# Replacements in a nanobody against a cyclic nucleotide-binding domain

The target is a cyclic nucleotide-binding domain-containing protein from Acidimicrobiia bacterium.

Target sequence: MRHKDAKLELLRAVPLFANLDDGELADVGRHADEVSVGEGKVLVTQDTSGNSFYVIIEGRADVMKDGQKLAELGDGDFLGEMALLEDLPRSATVVTTAPTRVLEMHRRDFSSVLDSAPHLARKMLATLAHRLRHADEQLVT

Starting nanobody, numbered sequentially: QVQLQESGGGLVQAGGSLRLSCAVSGITISTAIMYWYRQAPGKQRELVAIISRSGGTDYADSAKGRFTISRDNTKNTVYLQMDNLKPEDTAVYYCNAVRGKDSYWGQGTQVTVSS

The predicted pose of the binder on its target:
Amino acid sequence: MRHKDAKLELLRAVPLFANLDDGELADVGRHADEVSVGEGKVLVTQDTSGNSFYVIIEGRADVMKDGQKLAELGDGDFLGEMALLEDLPRSATVVTTAPTRVLEMHRRDFSSVLDSAPHLARKMLATLAHRLRHADEQLVT
Amino acid sequence: QVQLQESGGGLVQAGGSLRLSCAVSGITISTAIMYWYRQAPGKQRELVAIISRSGGTDYADSAKGRFTISRDNTKNTVYLQMDNLKPEDTAVYYCNAVRGKDSYWGQGTQVTVSS
């Protein structure tokens, strides 16, 4: 019960899902599974195709590109949002630096949700259009 | 000054084994996340193995089941045991240490696997 409420709040913070109502967010959240990993585990690998999106429930990870640390991720941070929409190579490697619990969502499962609920796709397109209009600030992050 | 020195590379027949070493000075390896990368001619550098500060390990799919990363904190040295080598493993192998925002690289050691 509490995990379901906490899951939805984590997903609500994801920009792609920002305009979803509680019912729509719950529909998306049914395809996000909790996975626990130890320190030193690779969640995504640079230049490989990936089909998973992650939200950190509790933990820490480093974002690495060509062996250089670019950023740290912690509780509530997410990665691979675009992997839900496109099959493109990962731009960086993400390695856990502490025991970490994540929500994992696969693109195939997410695609099934969009196929059954086209209004979600429309809302997400509107969100992406907004982000594109402000891309000079978004591209910095 | 931080220095990483790889050694143990060479020519080996397919199916054979090599053990690479990365001797580190200037930092204590247990305070860094240690990586092995490799780069074949004309290809991008790719992750092979990782060992975390606490000793947790992970591997690229191409290395799982064949390669083992380990470390000896008393010698400040990281190892890569490579078994059942294939011609596709031919590359320069690099040791990399990351501590905070700092990233340090060795000069690499050549591994050549003949069929």

All structures and binding outcomes here are computed predictions, not measurements.

## Gly56Asn

Gly56, in the binder's CDR2 loop, only grazes target Glu39. What does an amide side chain do here?

Result: The candidate ranks better and becomes the reference, the design to beat. Asn56 hydrogen-bonds to the Glu39 backbone, probably helping to anchor the loop. Binder Thr57 loses its backbone hydrogen bond to target Lys41, but binder Asp58 gains a salt bridge there, and framework Leu47 now rests on target Val42.

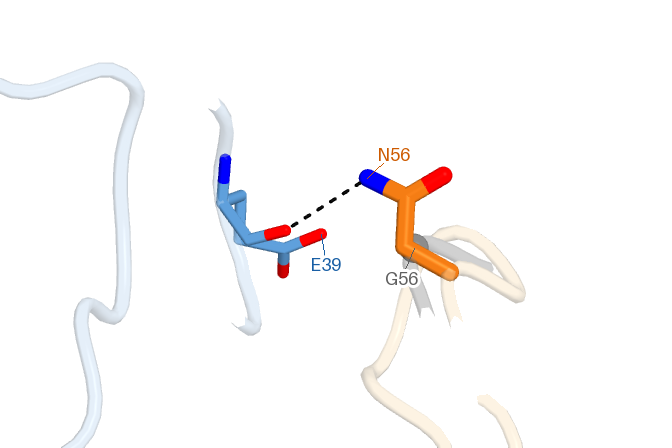
Gly56Asn beside Glu39, with the old side chain gray, the new one orange and target residues blue. Only one of the repeated predictions is pictured each time, with dashes for its possible hydrogen bonds; the discussion ignores those that don't recur across predictions.

## Ile50Glu

Ile50 in CDR2 lies against target Val95. How does an acid fare in its place?

Result: It ranks far worse, with no reliable binding arrangement. A carboxylate against valine would probably shed water without finding a polar partner.

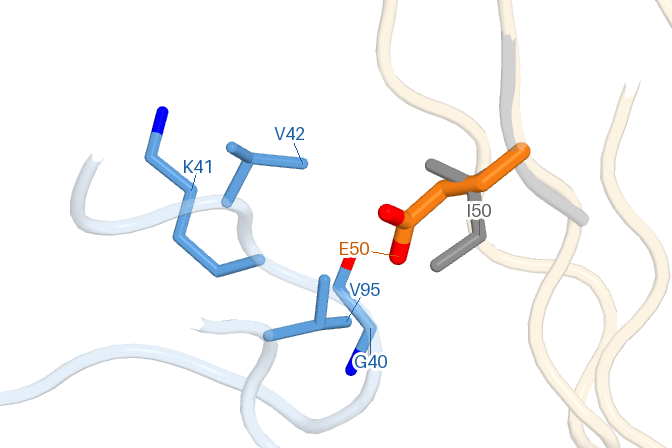
Ile50Glu on the reference pose, near target Gly40, Lys41, Val42 and Val95.

## Ser54Gly

Ser54 in CDR2 hydrogen-bonds to target Glu39. What happens without its side chain?

Result: The ranking is about the same, and Ser54 stays. Glycine hardly reaches Glu39, so the bond seems dispensable, perhaps because neighbouring binder residues also hold that glutamate.

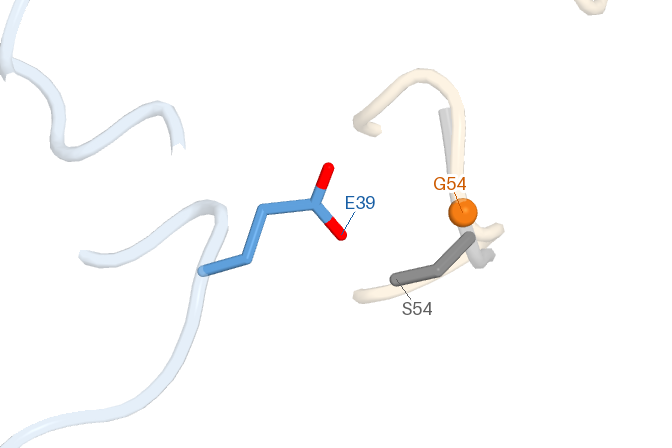
Ser54Gly beside target Glu39.

## Ser103Thr

Ser103 in CDR3 hydrogen-bonds to the backbone of target Gly67. Does an added methyl group matter?

Result: This candidate is a better predicted binder and is the new reference. Thr103 loses the bond and only brushes target Gly67 and Lys69, so the contacts do not explain the gain.

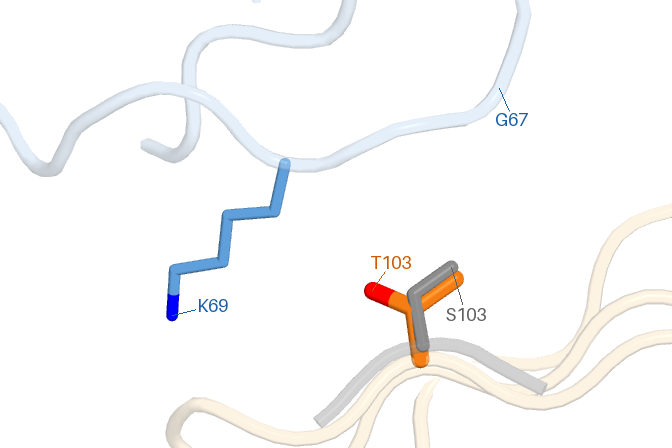
Ser103Thr near target Gly67 and Lys69.

## Ser52Val/Ser54Thr/Asp58Ser

In CDR2, Ser52 and Ser54 hydrogen-bond to target Glu39. Asp58 pairs with target Lys41, and both touches Val42 and hydrogen-bonds to its backbone. What comes of changing all three?

Result: The combination is expected to hurt and is set aside. Val52 touches target Glu39 and Gly40, Thr54 still bonds to Glu39, and Ser58 bonds to the Gly40 backbone. Losing Asp58's salt bridge and hold on Val42 is a plausible cost, though no replacement is isolated.

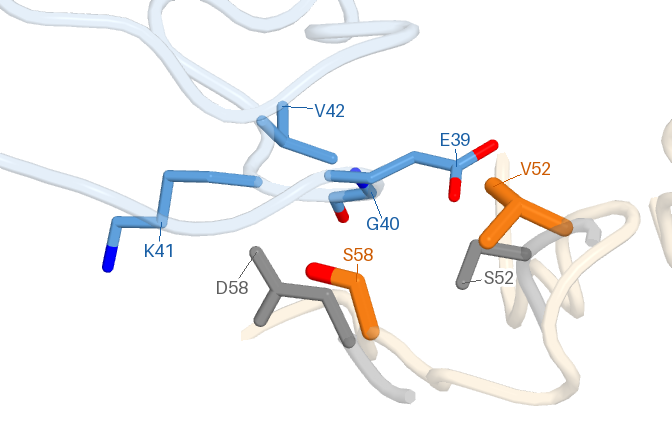
Asp58Ser and Ser52Val near target Glu39, Gly40, Lys41 and Val42.

## Ile33Lys/Asn56His/Gly100Ala

Ile33 in CDR1 rests on target Thr97, Asn56 bonds to the target's Glu39 backbone, and the backbone of Gly100 in CDR3 bonds to target Lys69. How do changes across all three loops combine?

Result: The candidate ranks far worse and has no dependable pose. A charge at a nonpolar contact, a bulkier ring or a less flexible backbone could each be responsible.

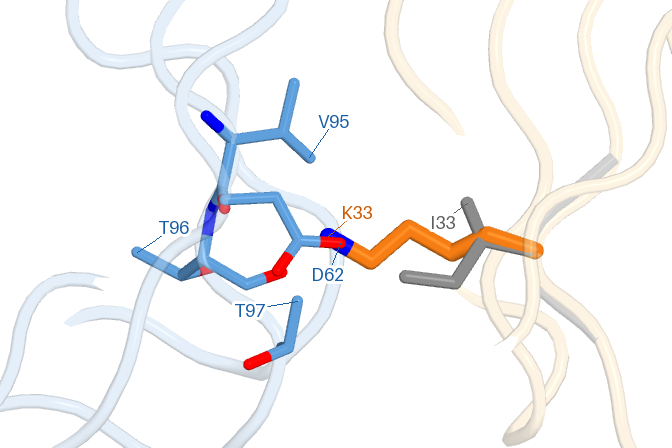
Ile33Lys on the reference pose, near target Asp62, Val95, Thr96 and Thr97.

## Arg53His

Arg53 in CDR2 lies along target Glu39, forms a salt bridge with it and hydrogen-bonds to the target's Thr97 backbone. Can histidine take this role?

Result: It makes a far poorer predicted binder. His53 still touches and hydrogen-bonds to Glu39, but the salt bridge and Thr97 bond vanish. The pose shifts, taking binder Ile33 off target Thr97 and Ile50 off target Val95. Shorter and mostly neutral, histidine probably cannot tie Glu39 and Thr97 together.

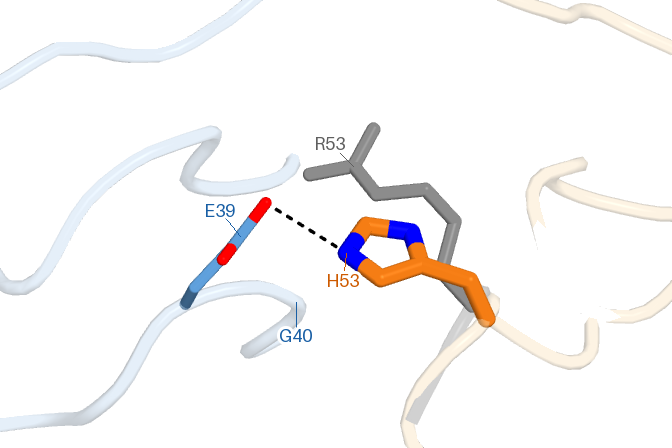
Arg53His near target Glu39 and Gly40, with the earlier binder laid onto the candidate's pose.

## Ser52Arg

Binder Ser52 sits against target Glu39 and hydrogen-bonds to it. What about a long, positive side chain here?

Result: The replacement is expected to hurt greatly, and no credible complex emerges. Although the charges are complementary, there is probably too little room for arginine.

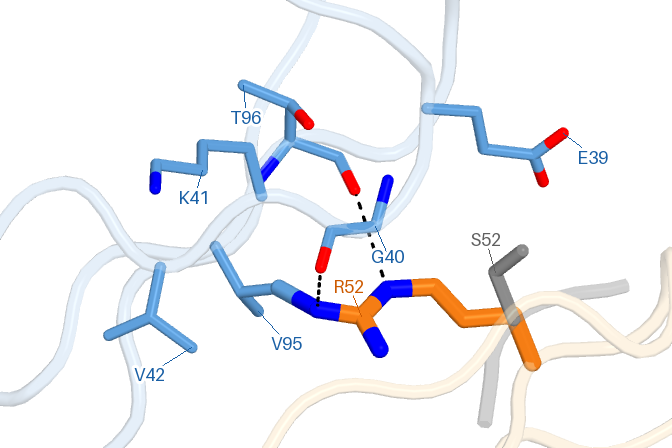
Ser52Arg near target Glu39, Gly40, Lys41 and Val95.

## Ser54Asn

Binder Ser54 hydrogen-bonds to target Glu39, partly through its backbone. How does an amide compare with the hydroxyl?

Result: The two rank about level, so the reference stands. Asn54 bonds to Glu39, while binder Ser52 stops doing so. Position 54 again looks tolerant.

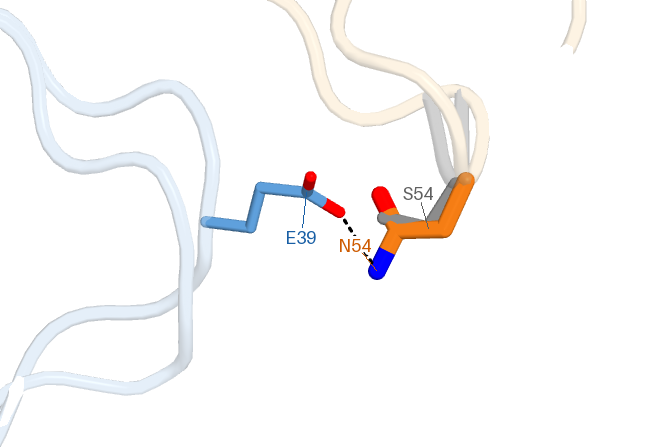
Ser54Asn beside target Glu39.

## Thr31Ser

Thr31 in CDR1 has no lasting contact with the target. Does removing its methyl group register?

Result: Predicted binding is essentially unchanged, and Thr31 is retained. Ser31 makes no consistent contact either, which likely explains the indifference.

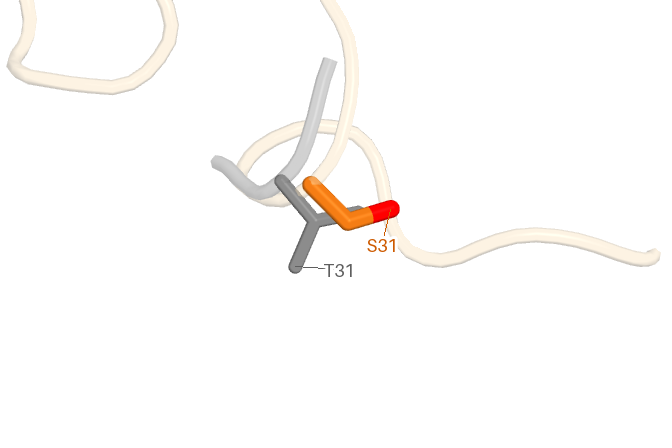
Thr31Ser, with no target residue close enough to draw.

## Ile33Asn/Ser54Arg/Asp58Ile

Binder Ile33 touches target Thr97, Ser54 bonds to target Glu39, and Asp58 holds target Lys41 and Val42. What follows from redistributing polarity and charge among them?

Result: The candidate ranks far worse and cannot be placed reliably on the target. Isoleucine cannot form Asp58's salt bridge, and asparagine is a weak substitute for a nonpolar contact, but the blame cannot be apportioned.

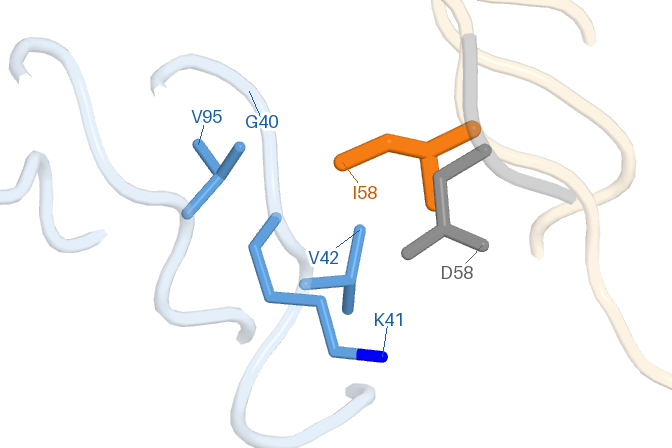
Asp58Ile near target Gly40, Lys41, Val42 and Val95.

## Ser52His

Binder Ser52 offers target Glu39 a close contact and a hydrogen bond. How does a ring that can also hydrogen-bond perform?

Result: A far poorer predicted binder results, with no trustworthy pose. Histidine and arginine are both much larger than serine, which points to crowding.

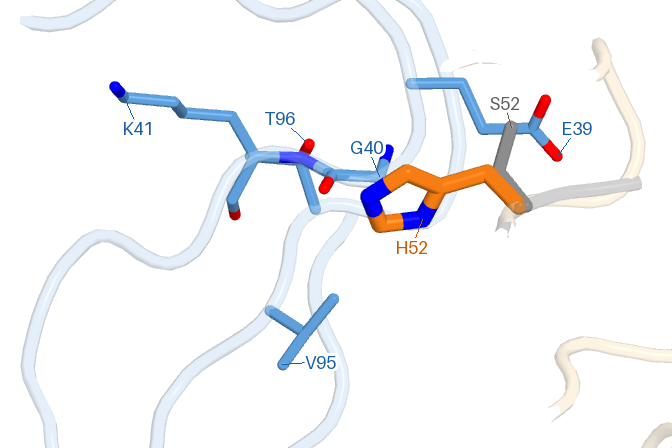
Ser52His on the reference pose, near target Glu39, Gly40, Lys41 and Val95.

## Ile33Lys

Binder Ile33 rests on target Thr97. What does lysine do as the sole replacement?

Result: It ranks far worse, and the binding arrangement becomes uncertain. This spot seems to prefer a compact nonpolar group to a long charged one. Lysine alone could therefore account for the earlier Ile33Lys/Asn56His/Gly100Ala outcome, leaving the other two replacements unjudged.

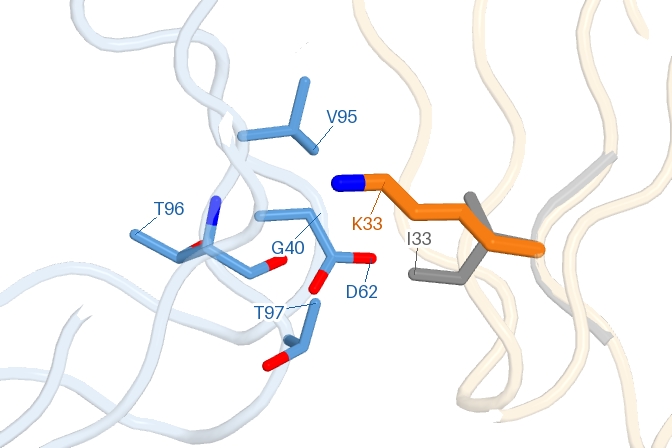
Ile33Lys on the reference pose, near target Asp62, Val95, Thr96 and Thr97.

## Ile50Val/Ser52Ala/Ser54Asn

Binder Ile50 contacts target Gly40 and Val95, while Ser52 and Ser54 hydrogen-bond to target Glu39. What is the effect of two smaller side chains plus an amide?

Result: Together they are expected to help, and this candidate becomes the reference. Val50 lightly touches target Gly40, Val42 and Val95. Ala52 and Asn54 rest on Glu39 without hydrogen bonds, and binder Arg53 adds a backbone hydrogen bond to it. Less bulk may let CDR2 settle more favorably. Ser54Asn was neutral alone, but individual contributions here remain unresolved.

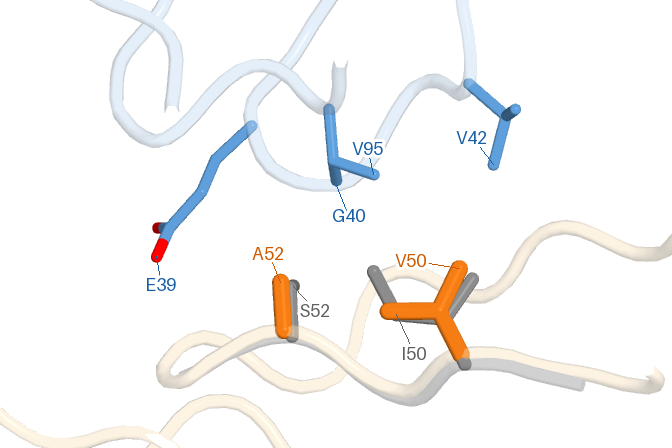
Ile50Val and Ser52Ala near target Glu39, Gly40, Val42 and Val95.

## Ile29Val/Arg53Asn/Asn54Ser

Ile29 in CDR1 has no regular target contact. Binder Arg53 links target Glu39 and Thr97, and Asn54 leans on Glu39. How does shortening all three turn out?

Result: The candidate is a far poorer predicted binder, lacking a convincing pose. Loss of arginine's charge and reach is the likeliest cause, given Arg53His, though it is not tested separately here.

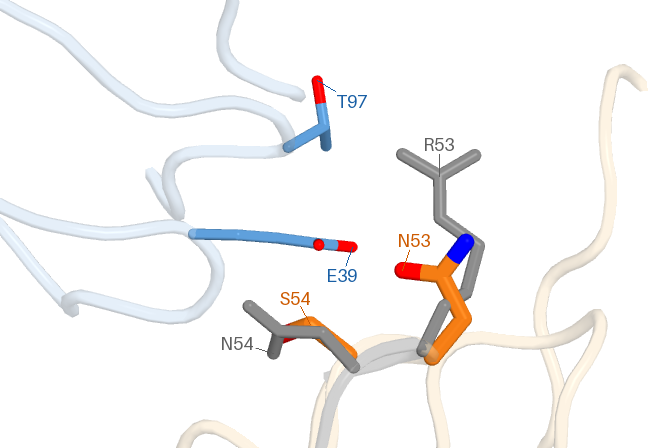
Arg53Asn and Asn54Ser on the reference pose, near target Glu39 and Thr97.

## Tyr35Glu/Asn56Tyr/Asp58Ala

Tyr35 in CDR1 covers target Met64 and Val95. Binder Asn56 bonds to the target's Glu39 backbone, and Asp58 engages target Lys41 and Val42. What if the ring and the acid move to different positions?

Result: This set is expected to hurt severely, leaving no well-defined complex. Glu35 would bring charge to a nonpolar patch, Tyr56 might crowd the loop, and Ala58 cannot pair with Lys41. Any of these may contribute.

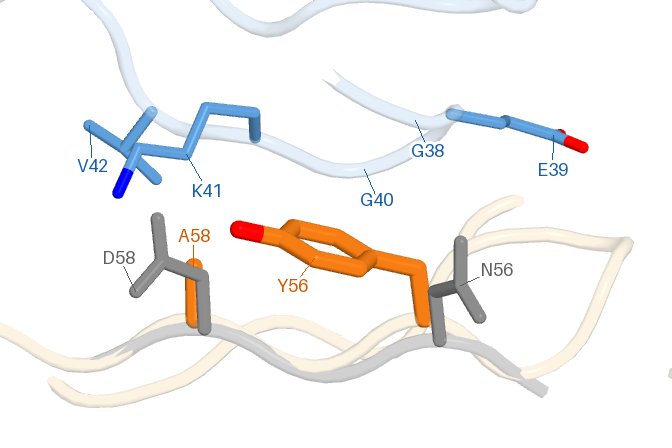
Asp58Ala and Asn56Tyr on the reference pose, near target Glu39, Gly40, Lys41 and Val42.

## Tyr35Asp/Arg53Ser/Asp58Ser

Binder Tyr35 lies over target Met64 and Val95, while Arg53 and Asp58 form salt bridges with target Glu39 and Lys41, respectively. How do short polar residues serve at these positions?

Result: They rank far worse, with no reliable pose. Removing the salt bridges and the aromatic contact together probably leaves too little to orient the nanobody.

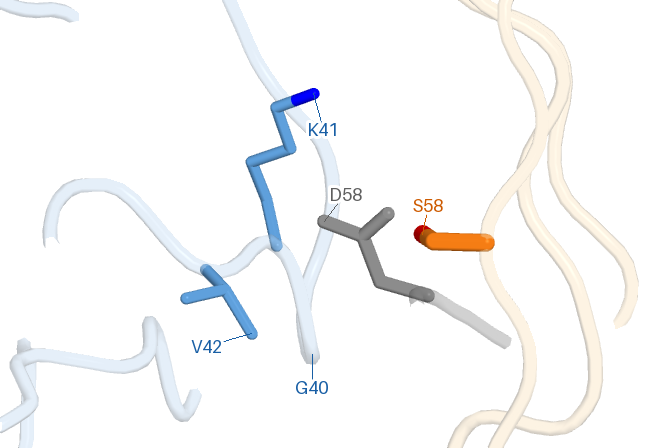
Asp58Ser near target Gly40, Lys41 and Val42.

## What the predictions favor

The best design carries Ile50Val/Ser52Ala/Ser54Asn/Gly56Asn/Ser103Thr. It ranks far better than the start, and its interface is predicted with confidence.

Final sequence: QVQLQESGGGLVQAGGSLRLSCAVSGITISTAIMYWYRQAPGKQRELVAVIARNGNTDYADSAKGRFTISRDNTKNTVYLQMDNLKPEDTAVYYCNAVRGKDTYWGQGTQVTVSS

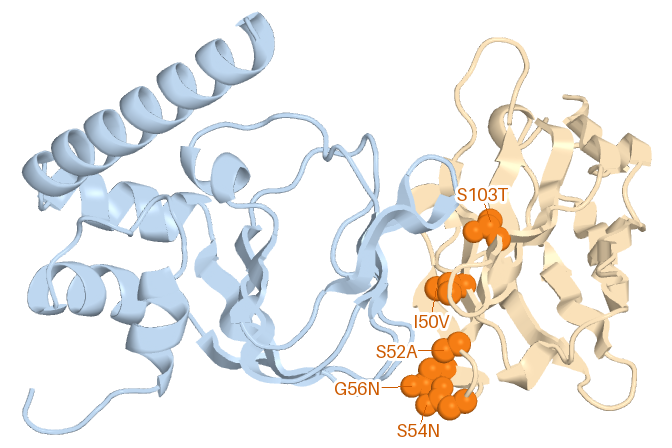
The final complex, with the target pale blue, the binder pale orange and side chains that differ from the start as orange spheres.

The predictions favor a CDR2 fitted to the target stretch from Glu39 to Val42. Binder position 53 appears to need arginine's charge and length to link Glu39 with Thr97, and asparagine at 56 adds a hydrogen bond to the Glu39 backbone. Aspartate at 58 complements target Lys41. Every candidate lacking it ranks worse, although all carry other replacements too.

Binder position 52 favors a small residue, serine or alanine, and position 50 a nonpolar one, isoleucine or valine. The best design also keeps Ile33 on target Thr97, Tyr35 on Met64 and Val95, and Val98 on Met64 and Lys69. Framework Leu47 meets target Val42, and Tyr37 and Trp105 meet target Gly67. Threonine is preferred to serine at binder position 103 for reasons the contacts leave open, while 31 and 54 tolerate modest changes.

The predictions argue against bulk at binder position 52, lysine at 33, glutamate at 50 and shorter substitutes for Arg53. Less directly, they also disfavor an acid in place of Tyr35.